Sequence edits in a minibinder against a Mailhella phage tail assembly protein

The target is a phage tail assembly protein from Mailhella, or possibly one domain of it.

Target sequence: MNDVTPVTVTLNYPVQFGDELVTELKFTRRVRFSDMVDASAGALSMGDMARIIGRLTGQDRQVIMRLEGDDIARVMEAATPFLGSGRTTGE

Starting binder sequence: SPRSEEILDEIYDRFQSNDDQDAREVYDIIKRYLEELREEGLEDKNYRMLQIIFRFLESLMEEVEKKKQ

The two are predicted to dock like this:
């Protein structure tokens, strides 16, 4: 049903969260207003960014905050197209 | 460079600390440094990583601004 092309980031440094070892993050949908509601305090904080990525990937914010090394930049690079509105063609 | 390493270390620390620090401040720091490299024709091994973070912050701040309108 969903027309968005998923992107999977395989982590170079998997993250342990509870009993789960998270080895990948998967972006399957574009950002929604509800994903960003916590940024309503006027200023976007660094913690808000981890929360938004967590919502897009279906992972707890703590998983995002525990990313290591170059995985942080790799995840940010993957997330960026999913933050945009409707201008996805042609770049 | 030692300077770009410090910038990345600060970004990493802020991202992991759940700090209330304004993401715009981080964006402005990166922007100034990338402009300096361009104007002086300098290379930096961390250029690509800083550019990735810069684009992410720019896109996110734009989307948040749309939400406020």
């Amino acid at each position: 049903m969903n027309d968005v092309t998923p992107v999977t980031v395989t982590l170079n440094y998997p993250v342990q969260f509870g009993d789960e070892l998270v080895t990948e993050l998967k972006f399957t949908r574009r950002v929604r207003f509800s994903d960003m509601v916590d940024a309503s305090a006027g200023a976007l904080s660094m913690g808000d960014m981890a929360r938004i990525i967590g919502r897009l990937t279906g992972q707890d914010r703590q998983v995002i905050m525990r990313l290591e090394g170059d995985d942080i930049a790799r995840v940010m690079e993957a997330a960026t197209p999913f933050l945009g509105s409707g201008r996805t063609t042609g770049e | 460079s030692p300077r770009s390493e410090e910038i990345l270390d600060e970004i990493y620390d802020r991202f992991q600390s759940n700090d209330d620090q304004d993401a715009r401040e981080v964006y402005d720091i990166i922007k100034r440094y990338l402009e300096e490299l361009r104007e002086e024709g300098l290379e930096d091994k961390n250029y690509r990583m800083l550019q990735i973070i810069f684009r992410f912050l720019e896109s996110l701040m734009e989307e948040v601004e749309k939400k406020k309108q």

All structures are computed, and every outcome is a prediction from a modeled interface score rather than a measurement.

1. D20L/L57F replaces binder Asp20, which grazes target Ser45, and Leu57, which rests on target Met49. The candidate is level with the parent sequence by the score and is not retained. Phe57 reaches target Met46, Met49 and Met76, but binder Phe15 loses Met49, so the new ring may only redistribute packing.

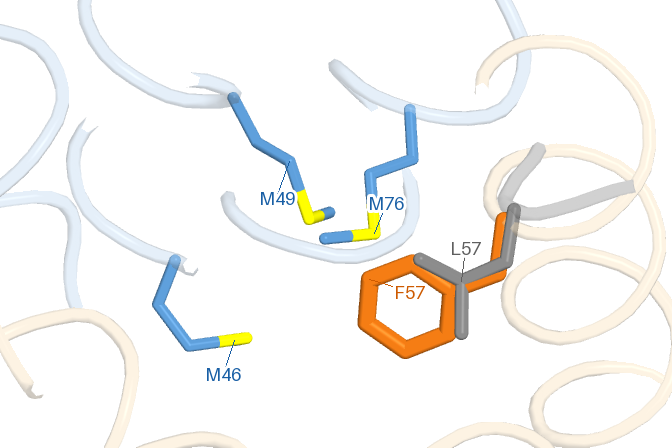
L57F beside target Met46, Met49 and Met76, with the old side chain gray, the new one orange and target residues blue. Each close-up shows one of several predicted models, with close polar atoms joined by dashes; only those that persist from model to model count as bonds in the text.

2. F15L shrinks a binder residue lying against target Met46, Met49, Ile64, Ile72 and Met76. The score is essentially unchanged, and Phe15 stays. Leucine keeps only target Met49 and Ile72, while binder Tyr12 gains a hydrogen bond to the target Gly69 backbone, which may compensate.

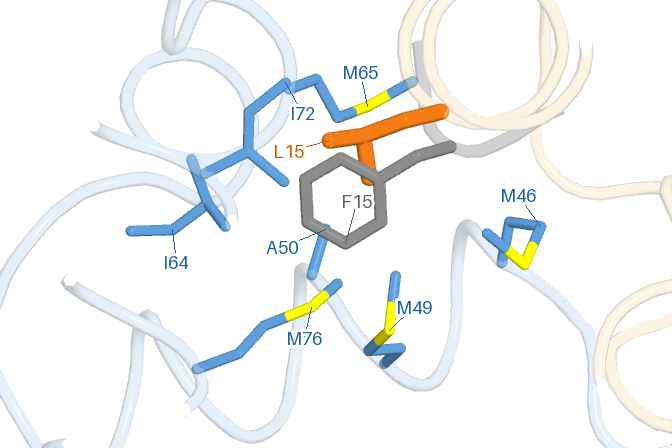
F15L among target Met46, Met49, Ile64, Ile72 and Met76.

3. Q21S/R55Y/M61V/E63K alters binder Gln21, backbone-bonded to target Met46; Arg55 and Met61, which graze target Thr80 and Leu44, respectively; and Glu63, against target Met36. The candidate is inferior by the score. Lys63 adds packing and a hydrogen bond at target Leu83, but Ser21 lacks the backbone bond, one possible cost among four inseparable edits.

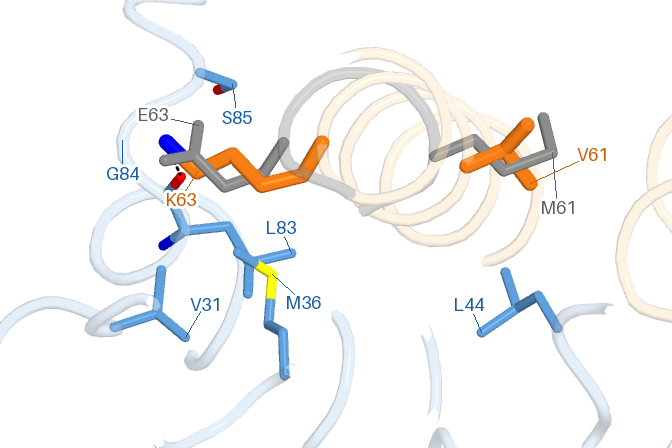
E63K/M61V near target Met36, Leu44 and Leu83.

4. In R48L/E63F, binder Arg48 starts in a salt bridge with target Glu77, and Glu63 against target Met36. By the score, this pair is inferior. Phe63 spreads over target Val31, Arg32 and Met36, whereas Leu48 finds no stable partner; the added packing may not repay the lost charge pair.

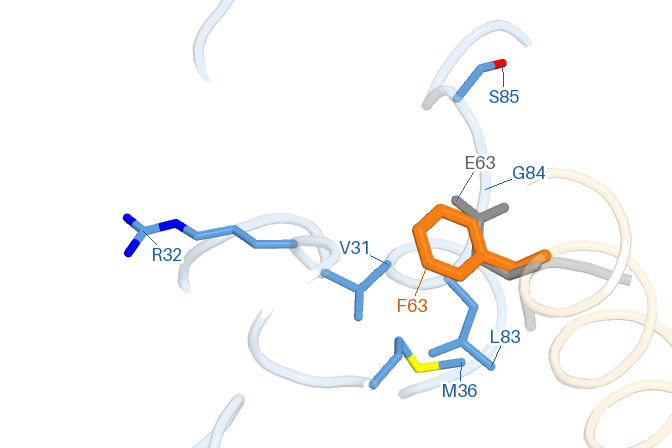
E63F near target Val31, Arg32 and Met36.

5. Q21R changes the binder loop residue whose backbone hydrogen-bonds to that of target Met46. Superior by the score, it becomes the parent sequence. Arg21 keeps the bond and also lies against Met46, while binder Tyr12 gains packing with target Gly69 and Asp70 and a hydrogen bond to the latter. Both gains plausibly contribute.

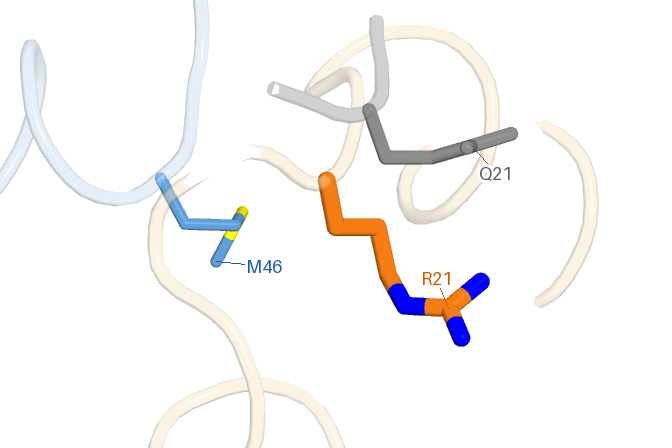
Q21R beside target Met46.

6. L60F/E63S replaces binder Leu60, nestled among target Leu44, Met49, Ile52 and Leu83, and Glu63, against target Met36 and Leu83. The result is markedly inferior by the score. Both positions keep their partners and Ser63 bonds to the Leu83 backbone, but binder Tyr12 loses target Gly69 and Asp70. The bulkier ring may shift the binder, though neither edit is isolated.

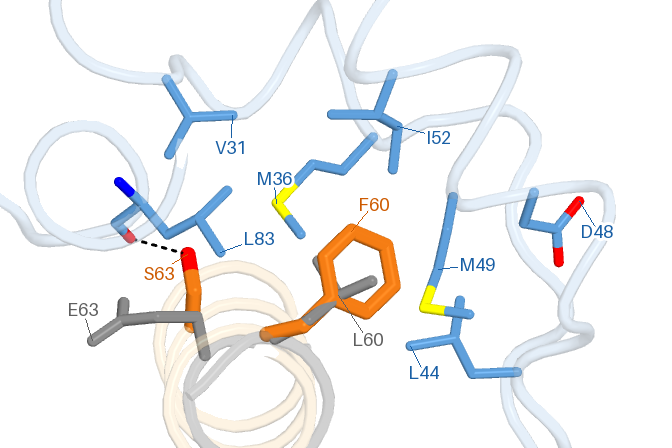
L60F/E63S among target Met36, Leu44, Met49, Ile52 and Leu83.

7. M61D puts a charge where binder Met61 brushes target Leu44. The candidate proves inferior by the score. Asp61 remains marginal, yet binder Tyr12 loses target Asp70, and binder Asp19 loses its salt bridge to target Arg61. Aspartate, a poor helix former, may unsettle the binder's third helix.

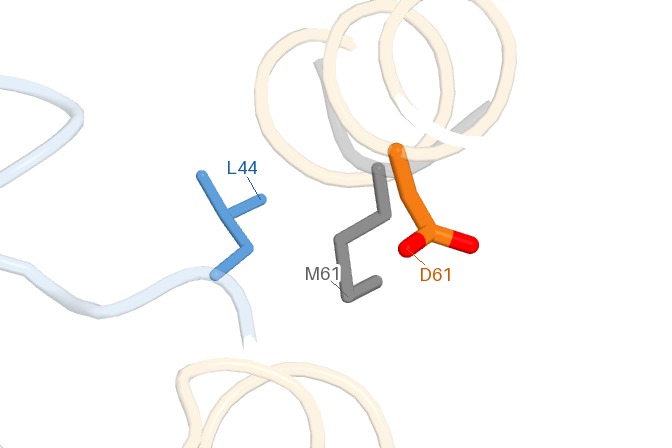
M61D beside target Leu44.

8. Y12V/Q16W/L60A/E63D edits binder Tyr12, on target Gly69, Asp70 and Ile72; Gln16, bonded to the target Leu67 backbone; Leu60, in its hydrophobic pocket; and Glu63, on target Met36 and Leu83. The combination is far inferior by the score. Trp16 gains broad packing, but Val12 only skims target Ile72, Ala60 keeps just target Met49, and Asp63 moves to target Gly84. Truncating two well-packed side chains probably outweighs the gain.

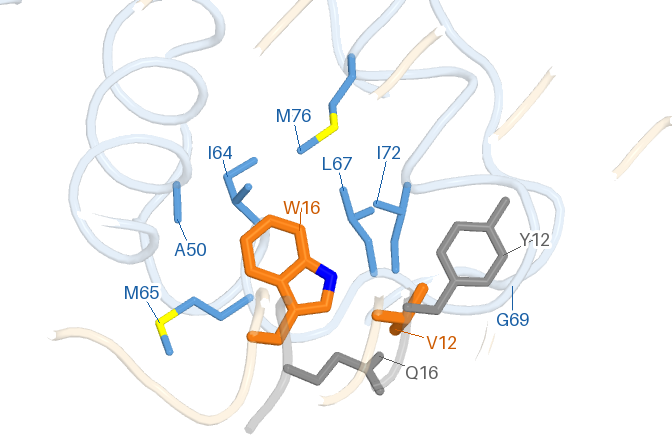
Q16W/Y12V near target Ile64, Met65, Leu67, Gly69 and Ile72.

9. Q16R/D19G replaces binder Gln16, bonded to the target Leu67 backbone, and Asp19, which contacts target Gly47 and Met65 and pairs with Arg61. This candidate is superior by the score, and both edits carry forward. Arg16 makes only glancing contacts here, while the Gly19 backbone hydrogen-bonds to target Ser45, Met46 and Gly47. Glycine's flexibility may let the loop fit more closely, although arginine could also contribute.

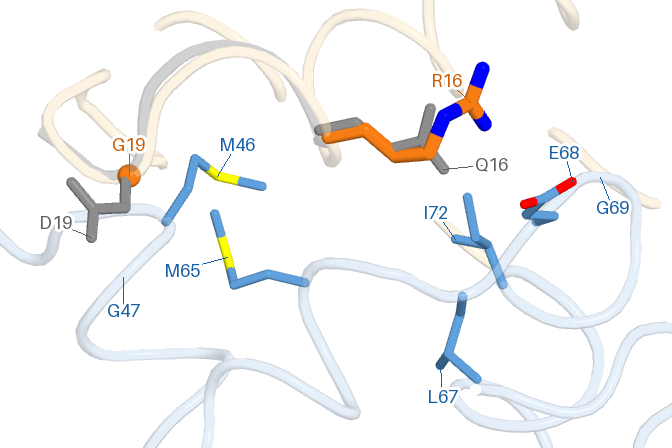
D19G/Q16R near target Met46, Gly47, Met65, Leu67 and Glu68.

10. Y12R/I52M/I53Y/F56I alters binder Tyr12, bonded to target Asp70; Ile52 and Ile53, which together cover target Ala73, Met76 and Glu77; and Phe56, against target Met49, Ile53, Met76, Ala79 and Leu83. By the score it is greatly inferior. No reliable bound arrangement emerges, so disruption of the central hydrophobic packing is only a conjecture.

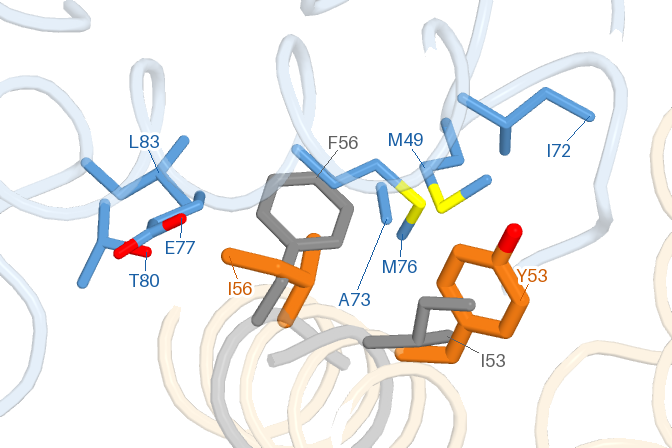
F56I/I53Y with target Met49, Ala73, Met76 and Leu83.

11. R21M/I53L/S59A/K67A changes binder Arg21, on target Met46; Ile53, on target Ala73 and Met76; Ser59, grazing target Thr80 and Leu83; and Lys67, on target Phe33 and Met36. The candidate is far superior by the score and becomes the parent sequence. Met21 preserves the backbone bond, Leu53 adds target Ile72, Ala59 settles against target Leu83, and Ala67 keeps target Phe33. A closer nonpolar fit and the helical preference of leucine and alanine may help, but no single edit can be credited.

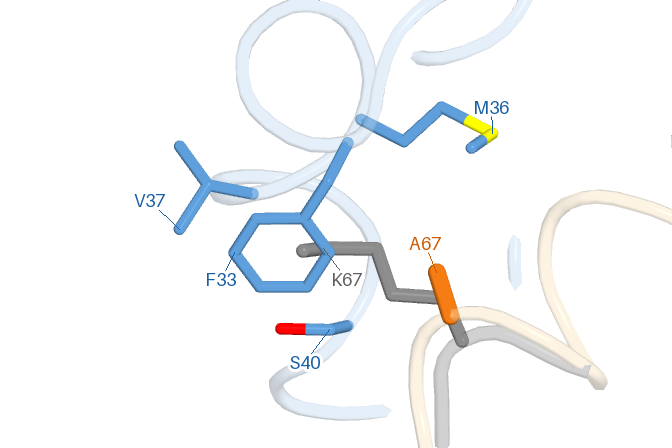
K67A near target Phe33 and Met36.

12. Y12V/R16I replaces binder Tyr12, spanning target Gly69, Asp70, Ile72 and Ala73, and Arg16, which now bonds to the target Leu67 backbone, pairs with Glu68 and touches Ile72. The score marks it as strongly inferior. Each new residue contacts only target Ile72, suggesting that short nonpolar side chains cannot replace the polar interactions at this edge.

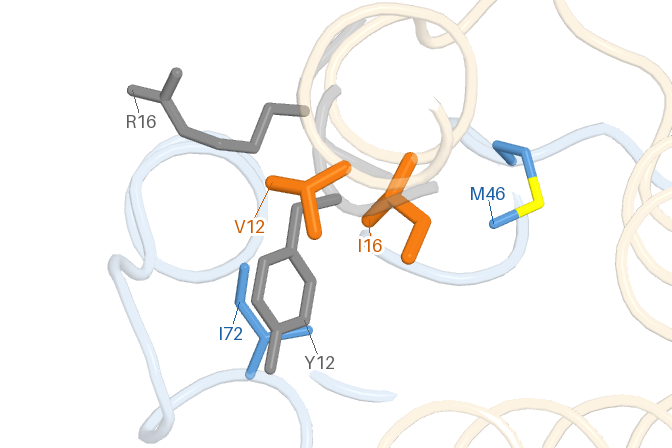
R16I/Y12V near target Met46 and Ile72, with the old binder superimposed on the new pose.

13. G19I/L60M/A67T/K68R edits binder Gly19, bonded to target Ser45 and Gly47; Leu60, in its pocket; Ala67, on target Phe33; and Lys68, at target Ser40 and Gly42. It is inferior to the parent sequence by the score. Ile19 gains packing but loses the Ser45 bond, and Met60 trades target Leu44 for Ile53. Those losses may outweigh Thr67 reaching target Met36 and Arg68 bonding to the target Ser40 backbone.

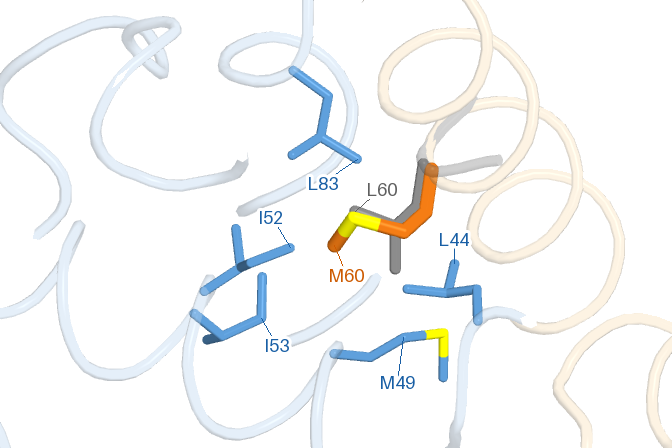
L60M among target Leu44, Met49, Ile52, Ile53 and Leu83.

14. K66N changes a binder lysine with no consistent target partner. The two sequences are comparable by the score, so Lys66 stays. Asn66 merely brushes target Thr89, consistent with a peripheral position.

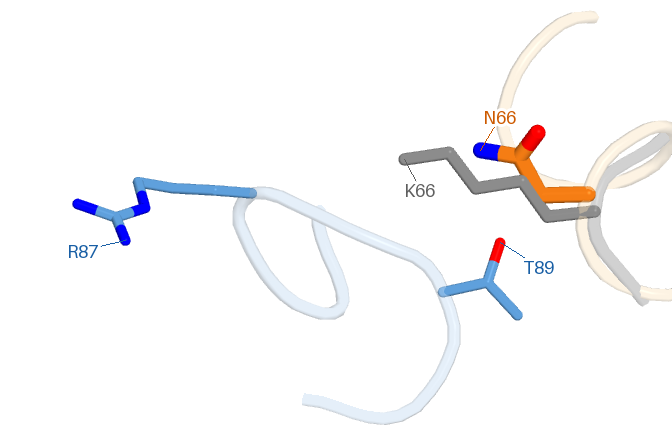
K66N near target Arg87 and Thr89.

15. S17Y/D22V replaces binder loop residues that lightly touch the target, Ser17 at Met65 and Asp22 at Ala43 through Ser45. The pair is substantially inferior by the score. Tyr17 finds no lasting contact, Val22 meets target Ala43, and binder Tyr12 loses target Gly69 and Asp70. An altered loop shape may displace the first helix; local contacts alone do not explain the drop.

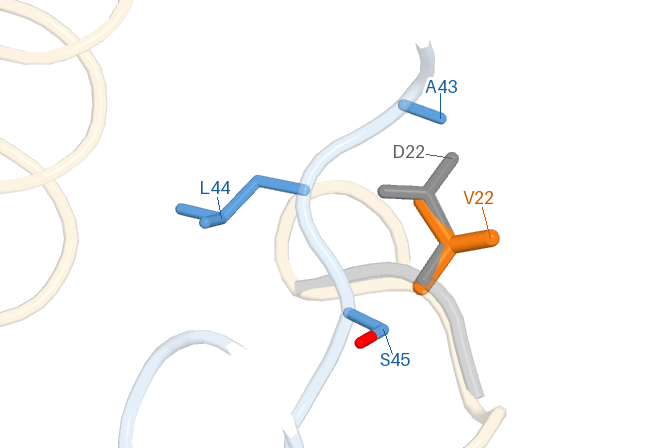
D22V beside target Ala43, Leu44 and Ser45.

16. K68H edits a binder lysine that lies on target Ser40 and bonds to the Gly42 backbone. The score scarcely moves, and the parent sequence stands. His68 instead bonds to the target Ala39 backbone and touches Ala41, apparently an even exchange.

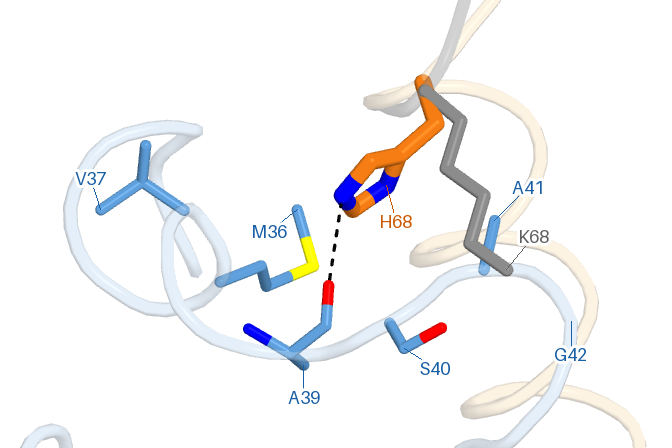
K68H near target Ala39, Ser40, Ala41 and Gly42.

17. L8I/R16N changes binder Leu8, grazing target Asp70, and Arg16, engaged with target Leu67, Glu68 and Ile72. This candidate is inferior by the score. Ile8 has no regular partner, and Asn16 keeps only the bond to the Leu67 backbone. Losing the salt bridge and packing is a likely cause, though L8I may share responsibility.

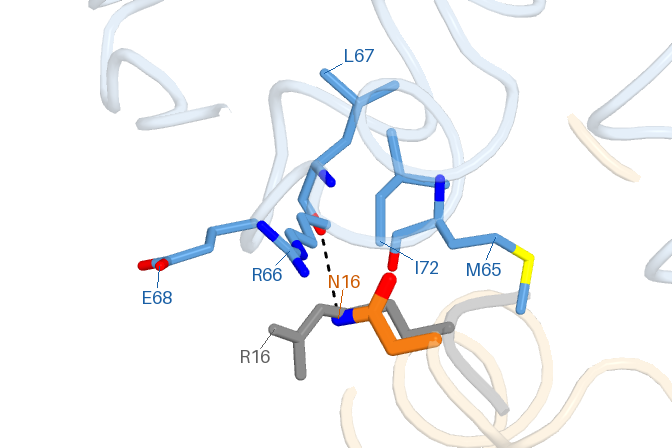
R16N near target Leu67, Glu68 and Ile72.

The best design is candidate 11, carrying Q16R/D19G/Q21M/I53L/S59A/K67A relative to the start. It is far superior to the starting binder by the score, and its interface is confidently predicted.

Final binder sequence: SPRSEEILDEIYDRFRSNGDMDAREVYDIIKRYLEELREEGLEDKNYRMLQILFRFLEALMEEVEKAKQ

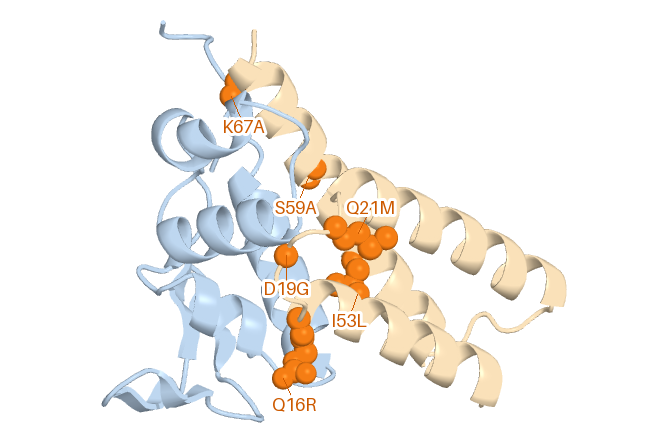
The final complex, with the target pale blue, the binder pale orange and side chains that differ from the start as orange spheres.

Against this target, the predictions favor a hydrophobic center, with binder Phe15, Leu53, Phe56 and Leu60 covering target Leu44, Met46, Met49, Ile72, Met76 and Leu83. Leucine is tolerated at binder position 15, and alanine fits at 59 and 67. At the acidic edge, they favor long side chains capable of polar bonds: binder Tyr12 for target Asp70 and Arg16 for target Glu68. The binder backbone at positions 19, 21 and 23 bonds to target Leu44 through Gly47, with glycine apparently suited to 19 and arginine or methionine to 21. Binder positions 66 and 68 accept the polar replacements tried. The predictions disfavor aspartate at 61 and, on evidence from combined edits only, replacing binder Tyr12, Phe56, Leu60 or Glu63, shortening Arg16, or making loop positions 17 and 22 more hydrophobic.